# Nanobody design against cyanobacterial PurS

The target, phosphoribosylformylglycinamidine synthase subunit PurS from Cyanobacteriota: MPLYRARVQVSLRPSVLDPAGEATRAAAARLGVDGISRLRIGKAIEVELEAEDSERARAQLELLSDRLLANPVIENWQLDFISDTSAGA

The starting nanobody: QVQLQESGGGLVQAGSSLRLACAATGSGFLILTMGWYRQAPGKQRGMVAIIDISGSTDYADSVKGRFTISRDNAKNTVYLQMNSLKPEDTATYYCHASIVRLLGGILYIRQYWGQGTQVTVSS

This is the structural model for those sequences.
Amino acid sequence: MPLYRARVQVSLRPSVLDPAGEATRAAAARLGVDGISRLRIGKAIEVELEAEDSERARAQLELLSDRLLANPVIENWQLDFISDTSAGA
Amino acid sequence: QVQLQESGGGLVQAGSSLRLACAATGSGFLILTMGWYRQAPGKQRGMVAIIDISGSTDYADSVKGRFTISRDNAKNTVYLQMNSLKPEDTATYYCHASIVRLLGGILYIRQYWGQGTQVTVSS
Repeated sequence: MPLYRARVQVSLRPSVLDPAGEATRAAAARLGVDGISRLRIGKAIEVELEAEDSERARAQLELLSDRLLANPVIENWQLDFISDTSAGA
Repeated sequence: QVQLQESGGGLVQAGSSLRLACAATGSGFLILTMGWYRQAPGKQRGMVAIIDISGSTDYADSVKGRFTISRDNAKNTVYLQMNSLKPEDTATYYCHASIVRLLGGILYIRQYWGQGTQVTVSS
């Protein structure tokens, strides 16, 4: 059964407060980087998946993203397949 | 590591009920989807019922209203309650699970199948 590699990027919706982003902006100011007007932090999650084909792989990754990786109330996600020589085989 | 153990098949008369169970055993995993497929002689294996990690369910049209899938999270077990059984429901029933594991900072999704349990419905 073919193996697929993907990256799921999860981020807070723009209207949601990001305490980690604010903490990082403050830390950047302490290091002398004072001009950051906006800093947002998200997650990049690497996934390797067995599936019969790319359509099934996408469906499973979308389910994983919607139900496990992101809180759909406050977060968005974006799915990208990672190209390599074994993709789709 | 992860093993699927099916139970509850058998021979019954049309109109009867059966309850299938499938337990996922092992440690260090989450179940993304779990459910049942069936295969009759000369036919392709087809989806019967699936339940996902959020508790959302999907059914084949031919079983809607008669079959109910449910999950016991404490036991990592899914059940298929099969009511109003028909001779057309005769098949080998296979448990299937899509399993998520975290290893070395990467999520791995793998597909597991049970050995199959026979359900025979006589008229």

The site comprised a target strand, Ile45 to Glu50, and a helical surface bearing Gln60, Leu63, Leu64, Arg67 and Leu68. The nanobody's CDR3 ran along the strand and reached the helix, which CDR1 and CDR2 also touched. Residues are numbered sequentially along each chain, without an antibody numbering scheme.

All structures and binding effects described here were computational predictions, and none was measured. Each round changed the baseline, the best nanobody up to that point.

## The paired strands

Round 1 combined L107I and I109V in CDR3, and the modelled interface improved. Both positions kept their backbone hydrogen bonds to the target strand. Ile107 touched the target's Ile45 and Val47 as leucine had, while Val109 kept Leu49 but left Val47. The binder's Arg110 gained a hydrogen bond to the target's Glu48 backbone. Beta-branched residues favor strand conformations, which may have helped. Both changes entered the baseline.

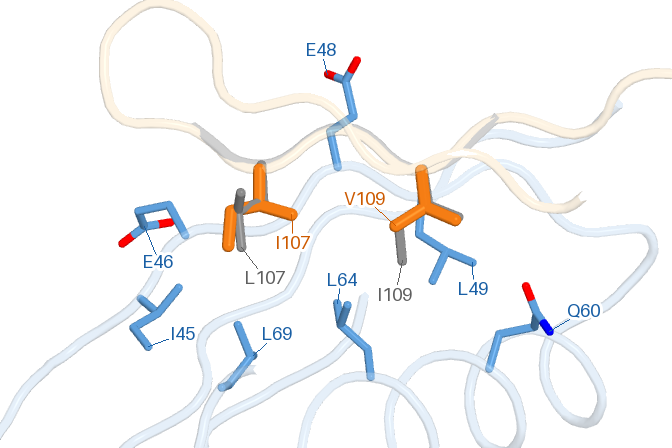
L107I and I109V near the target's Ile45, Glu46, Glu48 and Leu49, with old side chains gray, new ones orange and target residues blue. Each close-up shows one of several predicted models, with close polar atoms joined by dashes; only those that persist from model to model count as bonds in the text.

## The helix face

Round 2 tried L32R in CDR1, which scored far below the baseline. Leucine had rested against the target's Leu63 and Leu64, and with arginine the nanobody could not be placed reliably. A charge was probably hard to accommodate on this nonpolar patch.

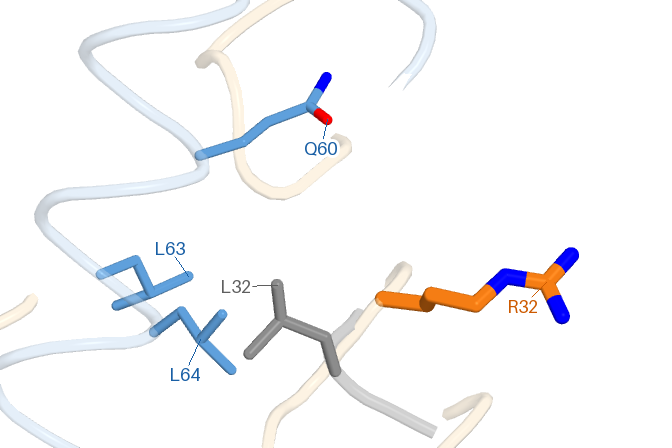
L32R beside the target's Gln60, Leu63 and Leu64.

In round 3, L32Y brought a large predicted loss, again without a dependable binding arrangement. Tyrosine is uncharged, so size or shape probably also mattered against the two target leucines.

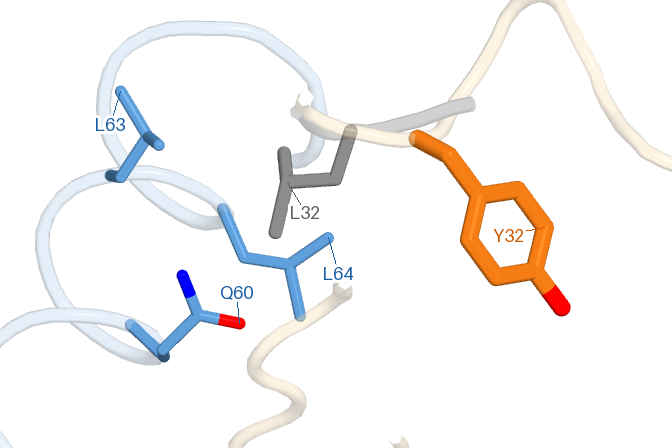
L32Y laid onto the earlier pose, with the target's Gln60, Leu63 and Leu64.

Round 4 paired D52V in CDR2 with V100W in CDR3 and was predicted to impair binding severely. The binder's Asp52 had touched target Leu63, and its Val100 target Leu64. The variant's position was uncertain. Tryptophan may have crowded the helix, but the two effects could not be separated.

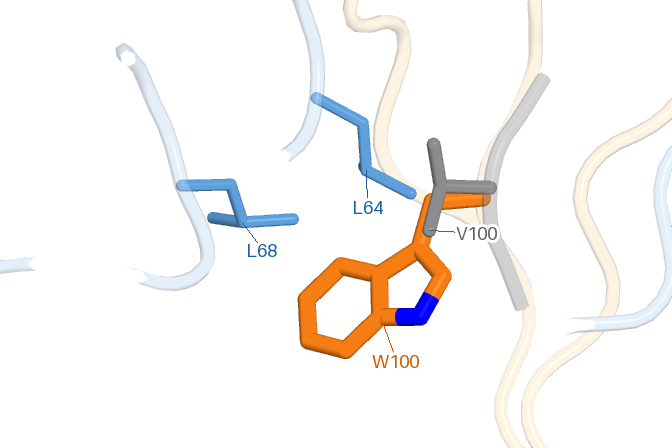
V100W overlaid on the earlier pose, near the target's Leu64 and Leu68.

Round 5 introduced L30I and T33I in CDR1, for a predicted gain. Ile30 kept leucine's contact with the target's Leu68. Thr33 had only grazed the target's Gln60 and Leu63, whereas isoleucine packed against both. The larger nonpolar side chain plausibly filled a gap, although neither change was tested alone. Both were carried forward.

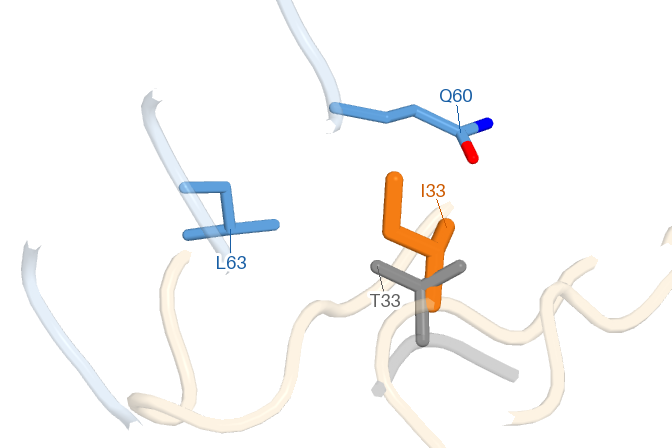
T33I next to the target's Gln60 and Leu63.

## Strand and helix side chains

With R110I in round 6, the modelled interface deteriorated. The CDR3 arginine had formed a salt bridge with the target's Glu48, hydrogen-bonded to its backbone and lain against Glu50. Isoleucine merely brushed Glu50, suggesting that this acidic stretch suited a long, positive side chain.

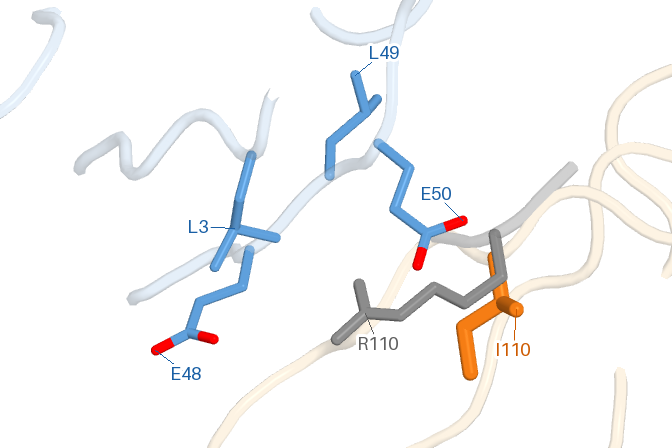
R110I by the target's Glu48, Leu49 and Glu50.

Round 7 tested L32N with R110Q and scored far below the baseline. No trustworthy pose emerged. Asparagine put a polar group where leucine had met the target's Leu63 and Leu64, and glutamine removed the charge that had paired with Glu48. Either could have contributed.

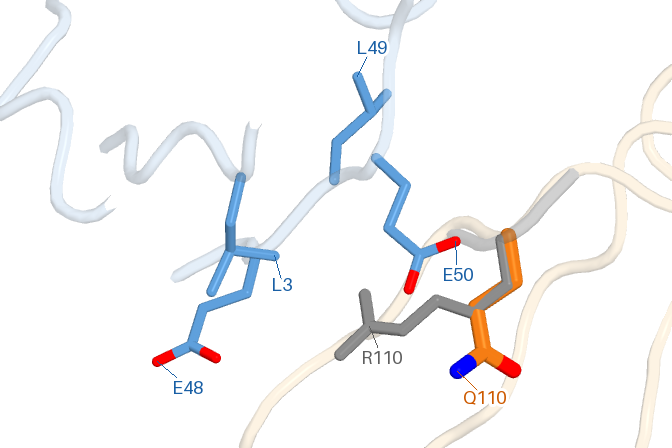
R110Q with the target's Glu48, Leu49 and Glu50.

L32Y and I107V together, in round 8, gave a large predicted loss and no reliable placement. Ile107 had paired with the target strand and touched its Val47. Because L32Y alone had produced a similar outcome, the round revealed little about valine.

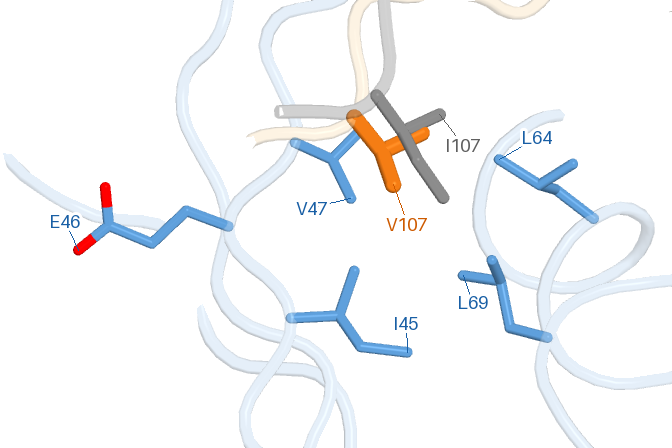
I107V near the target's Ile45, Glu46 and Val47.

Round 9 made S54A in CDR2 and left predicted binding about the same. Alanine touched the target's Arg67 as serine had, so the hydroxyl appeared dispensable. The baseline kept serine.

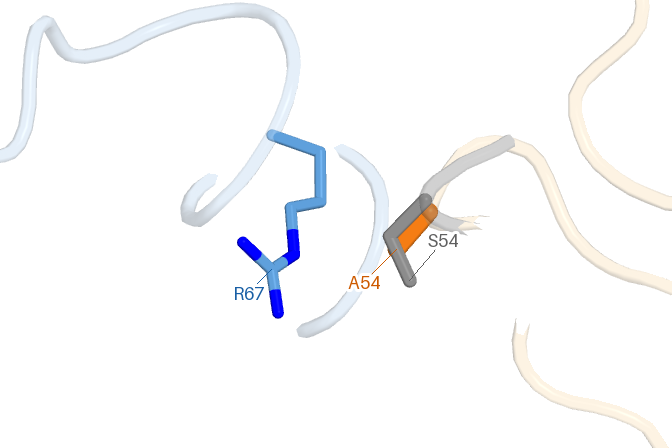
S54A beside the target's Arg67.

In round 10, S54I with Y108D was predicted to impair binding. Ile54 still touched the target's Arg67. In CDR3, Tyr108 had lain against the target's Glu48, and aspartate placed a like charge near it, a plausible source of repulsion. The binder's Arg110 also lost its hydrogen bond to that residue's backbone, and its Ile106 shifted from target Glu46 to Val47.

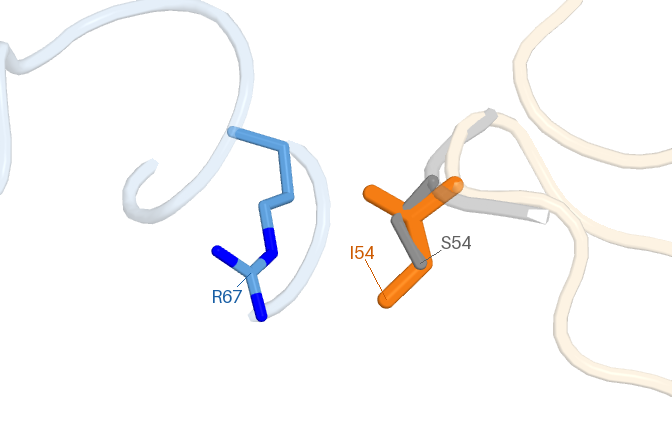
S54I against the target's Arg67.

## CDR3 and its neighbors

Round 11, I99V, scored about level with the baseline and was not kept. Neither side chain at this CDR3 position made steady contact with the target, consistent with the small consequence of removing a methyl group.

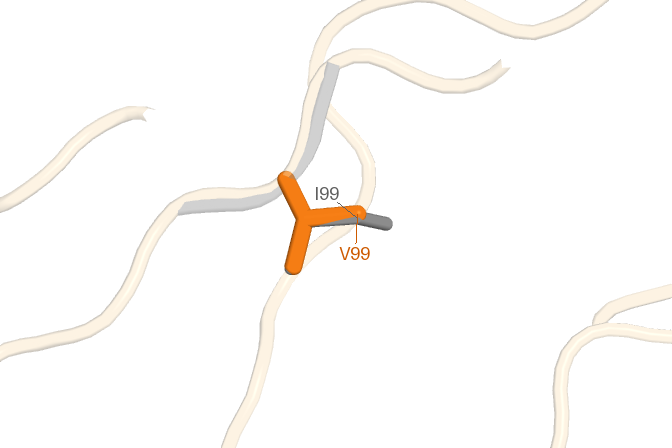
I99V, with no target residue close enough to draw.

Round 12 combined S54D and V109I, and the result was a predicted loss. Asp54 formed a salt bridge with the target's Arg67, while Ile109 kept the strand pairing and touched target Val47 and Leu64 as well as Leu49. These added contacts did not explain the outcome.

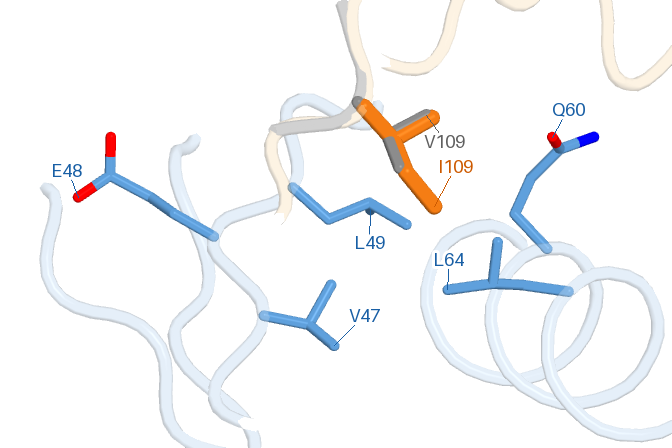
V109I among the target's Val47, Glu48, Leu49 and Leu64.

When round 13 joined S54D to R110Y, the modelled interface deteriorated sharply. Asp54 again paired with the target's Arg67. Tyr110 lay against target Glu50 but lacked arginine's salt bridge and hydrogen bond to Glu48. That deficit fitted round 6, though aspartate might have shared the cost.

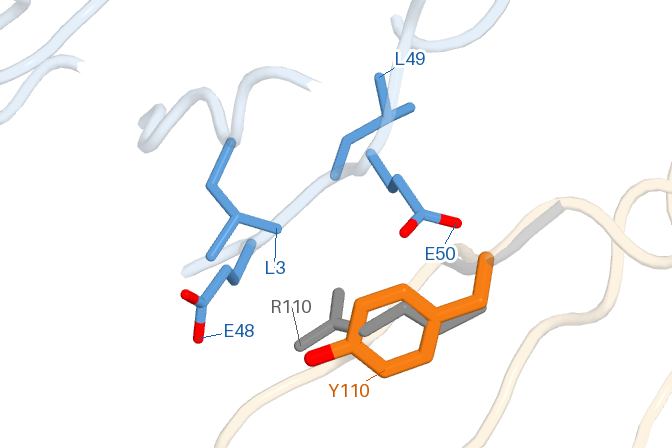
R110Y near the target's Glu48, Leu49 and Glu50.

Round 14 made L102D in CDR3, which was predicted to improve binding. Neither residue touched the target steadily, so the contacts offered no explanation. An effect on the loop's conformation was one possibility. Asp102 joined the baseline.

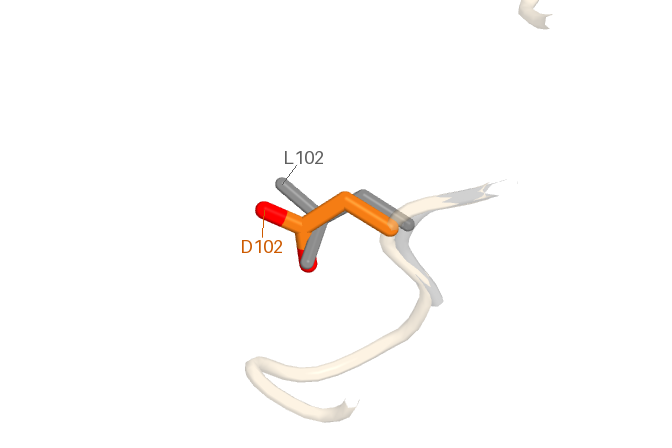
L102D, with no target residue near enough to be shown.

S98R and I106L, both in CDR3, scored far below the baseline in round 15. Arg98 kept serine's hydrogen bond to the target's Gln60 and added one to the Glu50 backbone, while Leu106 still touched target Glu46. However, the binder's Gln111 lost its hydrogen bonds to those same Gln60 and Glu50 residues, along with its contact with target Met1. The long arginine may have displaced it.

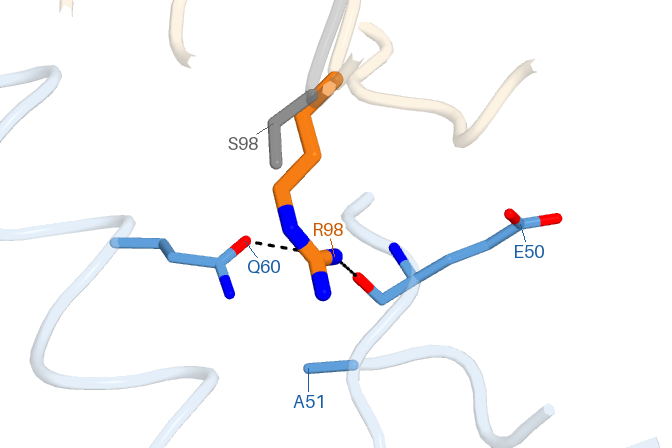
S98R with the target's Glu50, Ala51 and Gln60.

## Contacts from CDR1 and CDR2

Round 16 tried L32F with S54Y and produced a large predicted loss. Phe32 reached beyond the target's Leu63 and Leu64 to Arg67 and Leu68. Tyr54 hydrogen-bonded to the target's Arg67 backbone, and the binder's Asp52 gained a salt bridge with that arginine. Yet three binder–target contacts disappeared: Ile30 with Leu68, Ile33 with Gln60, and Asp52 with Leu63. The rings seemed to disturb their neighbors' fit.

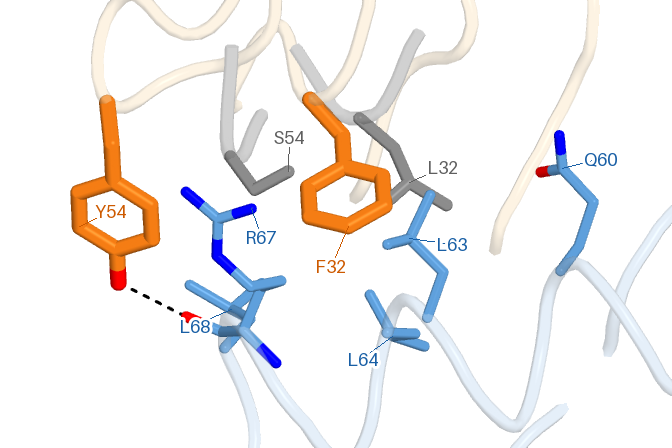
L32F and S54Y along the target's Gln60, Leu63, Leu64, Arg67 and Leu68.

In round 17, I53G was predicted to impair binding. This CDR2 isoleucine had packed against the target's Leu63 and Arg67, whereas glycine made no lasting contact, and the binder's Ile33 lost target Gln60 too. A new salt bridge from binder Asp52 to target Arg67 apparently could not replace the packing.

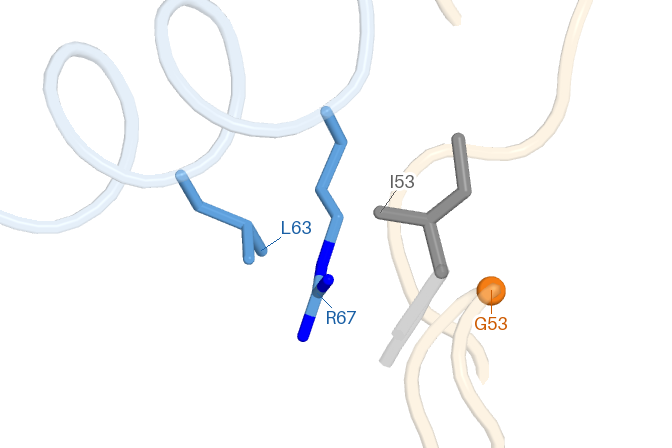
I53G near the target's Leu63 and Arg67.

Round 18 combined I107Q and Y108N in CDR3, scoring far below the baseline with no dependable pose. The original side chains had covered the target's Val47 and Glu48, respectively. Polar amides probably offered poorer packing and less support for the strand, though their separate effects were unknown.

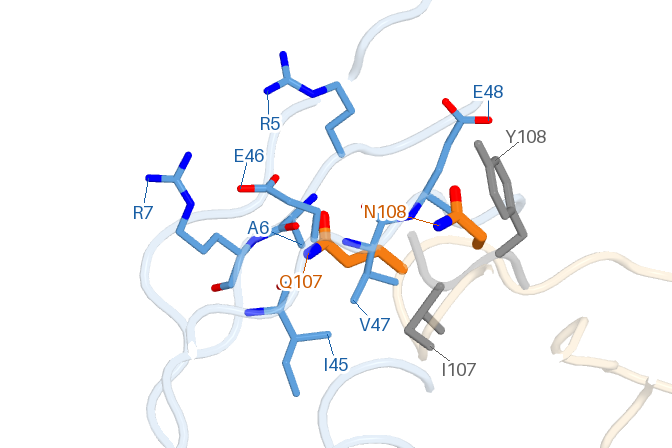
I107Q and Y108N laid onto the earlier pose, along the target's Ile45 to Glu48.

With L32F and I33V in round 19, the modelled interface deteriorated greatly. Phe32 kept the target's Leu63 and Leu64, but Val33 left Gln60 and only skimmed Leu63. The binder's Ile53 and Val100 lost their contacts with target Leu63 and Leu64, respectively, and its Ser98 lost the hydrogen bond to Gln60. A bulky ring beside a shortened neighbor may have unsettled the fit.

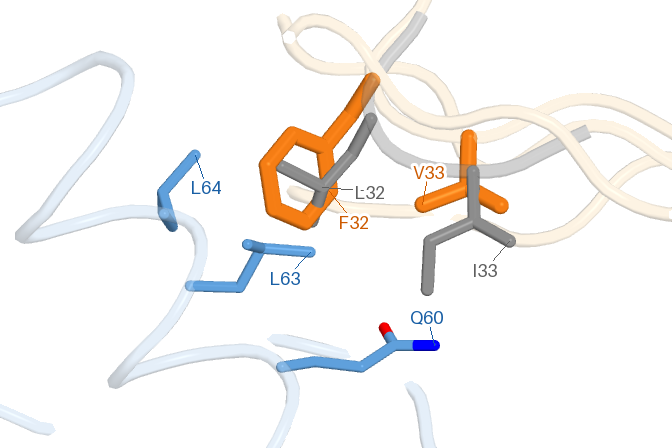
L32F and I33V facing the target's Gln60, Leu63 and Leu64.

## The interface as a whole

The best design was the baseline from round 14, carrying L30I, T33I, L102D, L107I and I109V. It scored far above the starting nanobody, and its predicted interface was moderately confident.

Its sequence: QVQLQESGGGLVQAGSSLRLACAATGSGFIILIMGWYRQAPGKQRGMVAIIDISGSTDYADSVKGRFTISRDNAKNTVYLQMNSLKPEDTATYYCHASIVRDLGGIIYVRQYWGQGTQVTVSS

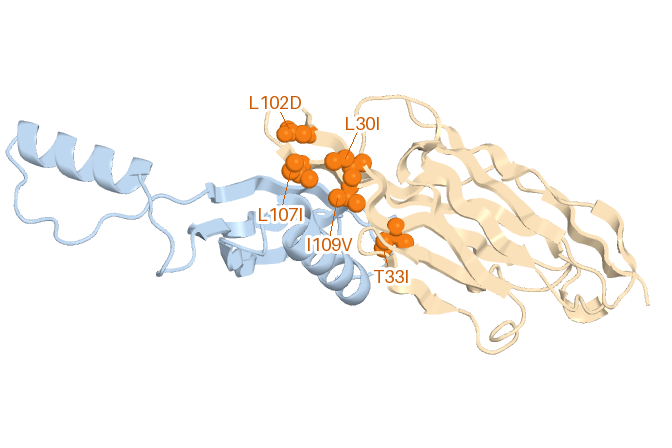
The whole final complex, with the target pale blue, the binder pale orange and side chains that differ from the start as orange spheres.

Along the target strand, the predictions favored backbone pairing with Glu46, Glu48 and Glu50 through beta-branched binder residues, Ile107 and Val109. They also favored the binder's Tyr108 and positively charged Arg110 beside target Glu48. A small Ser98 and nearby Gln111 supplied the binder's hydrogen bonds to target Gln60. Away from direct contact, aspartate was preferred to leucine at binder position 102.

On the helix, the predictions favored medium-sized aliphatic side chains from the binder's Ile30, Leu32, Ile33, Ile53 and Val100, covering the target's Leu63, Leu64 and Leu68. Binder position 32 appeared especially restrictive, since every variant with a charged, polar or aromatic replacement scored far lower. Serine or alanine sufficed at binder position 54, and no variant that added a salt bridge to target Arg67 gained overall. The predictions argued against removing Arg110's charge or Ile53's side chain and, from paired changes only, against an acid at binder position 108, amides at 107 and 108, and bulky residues at 98 or 100.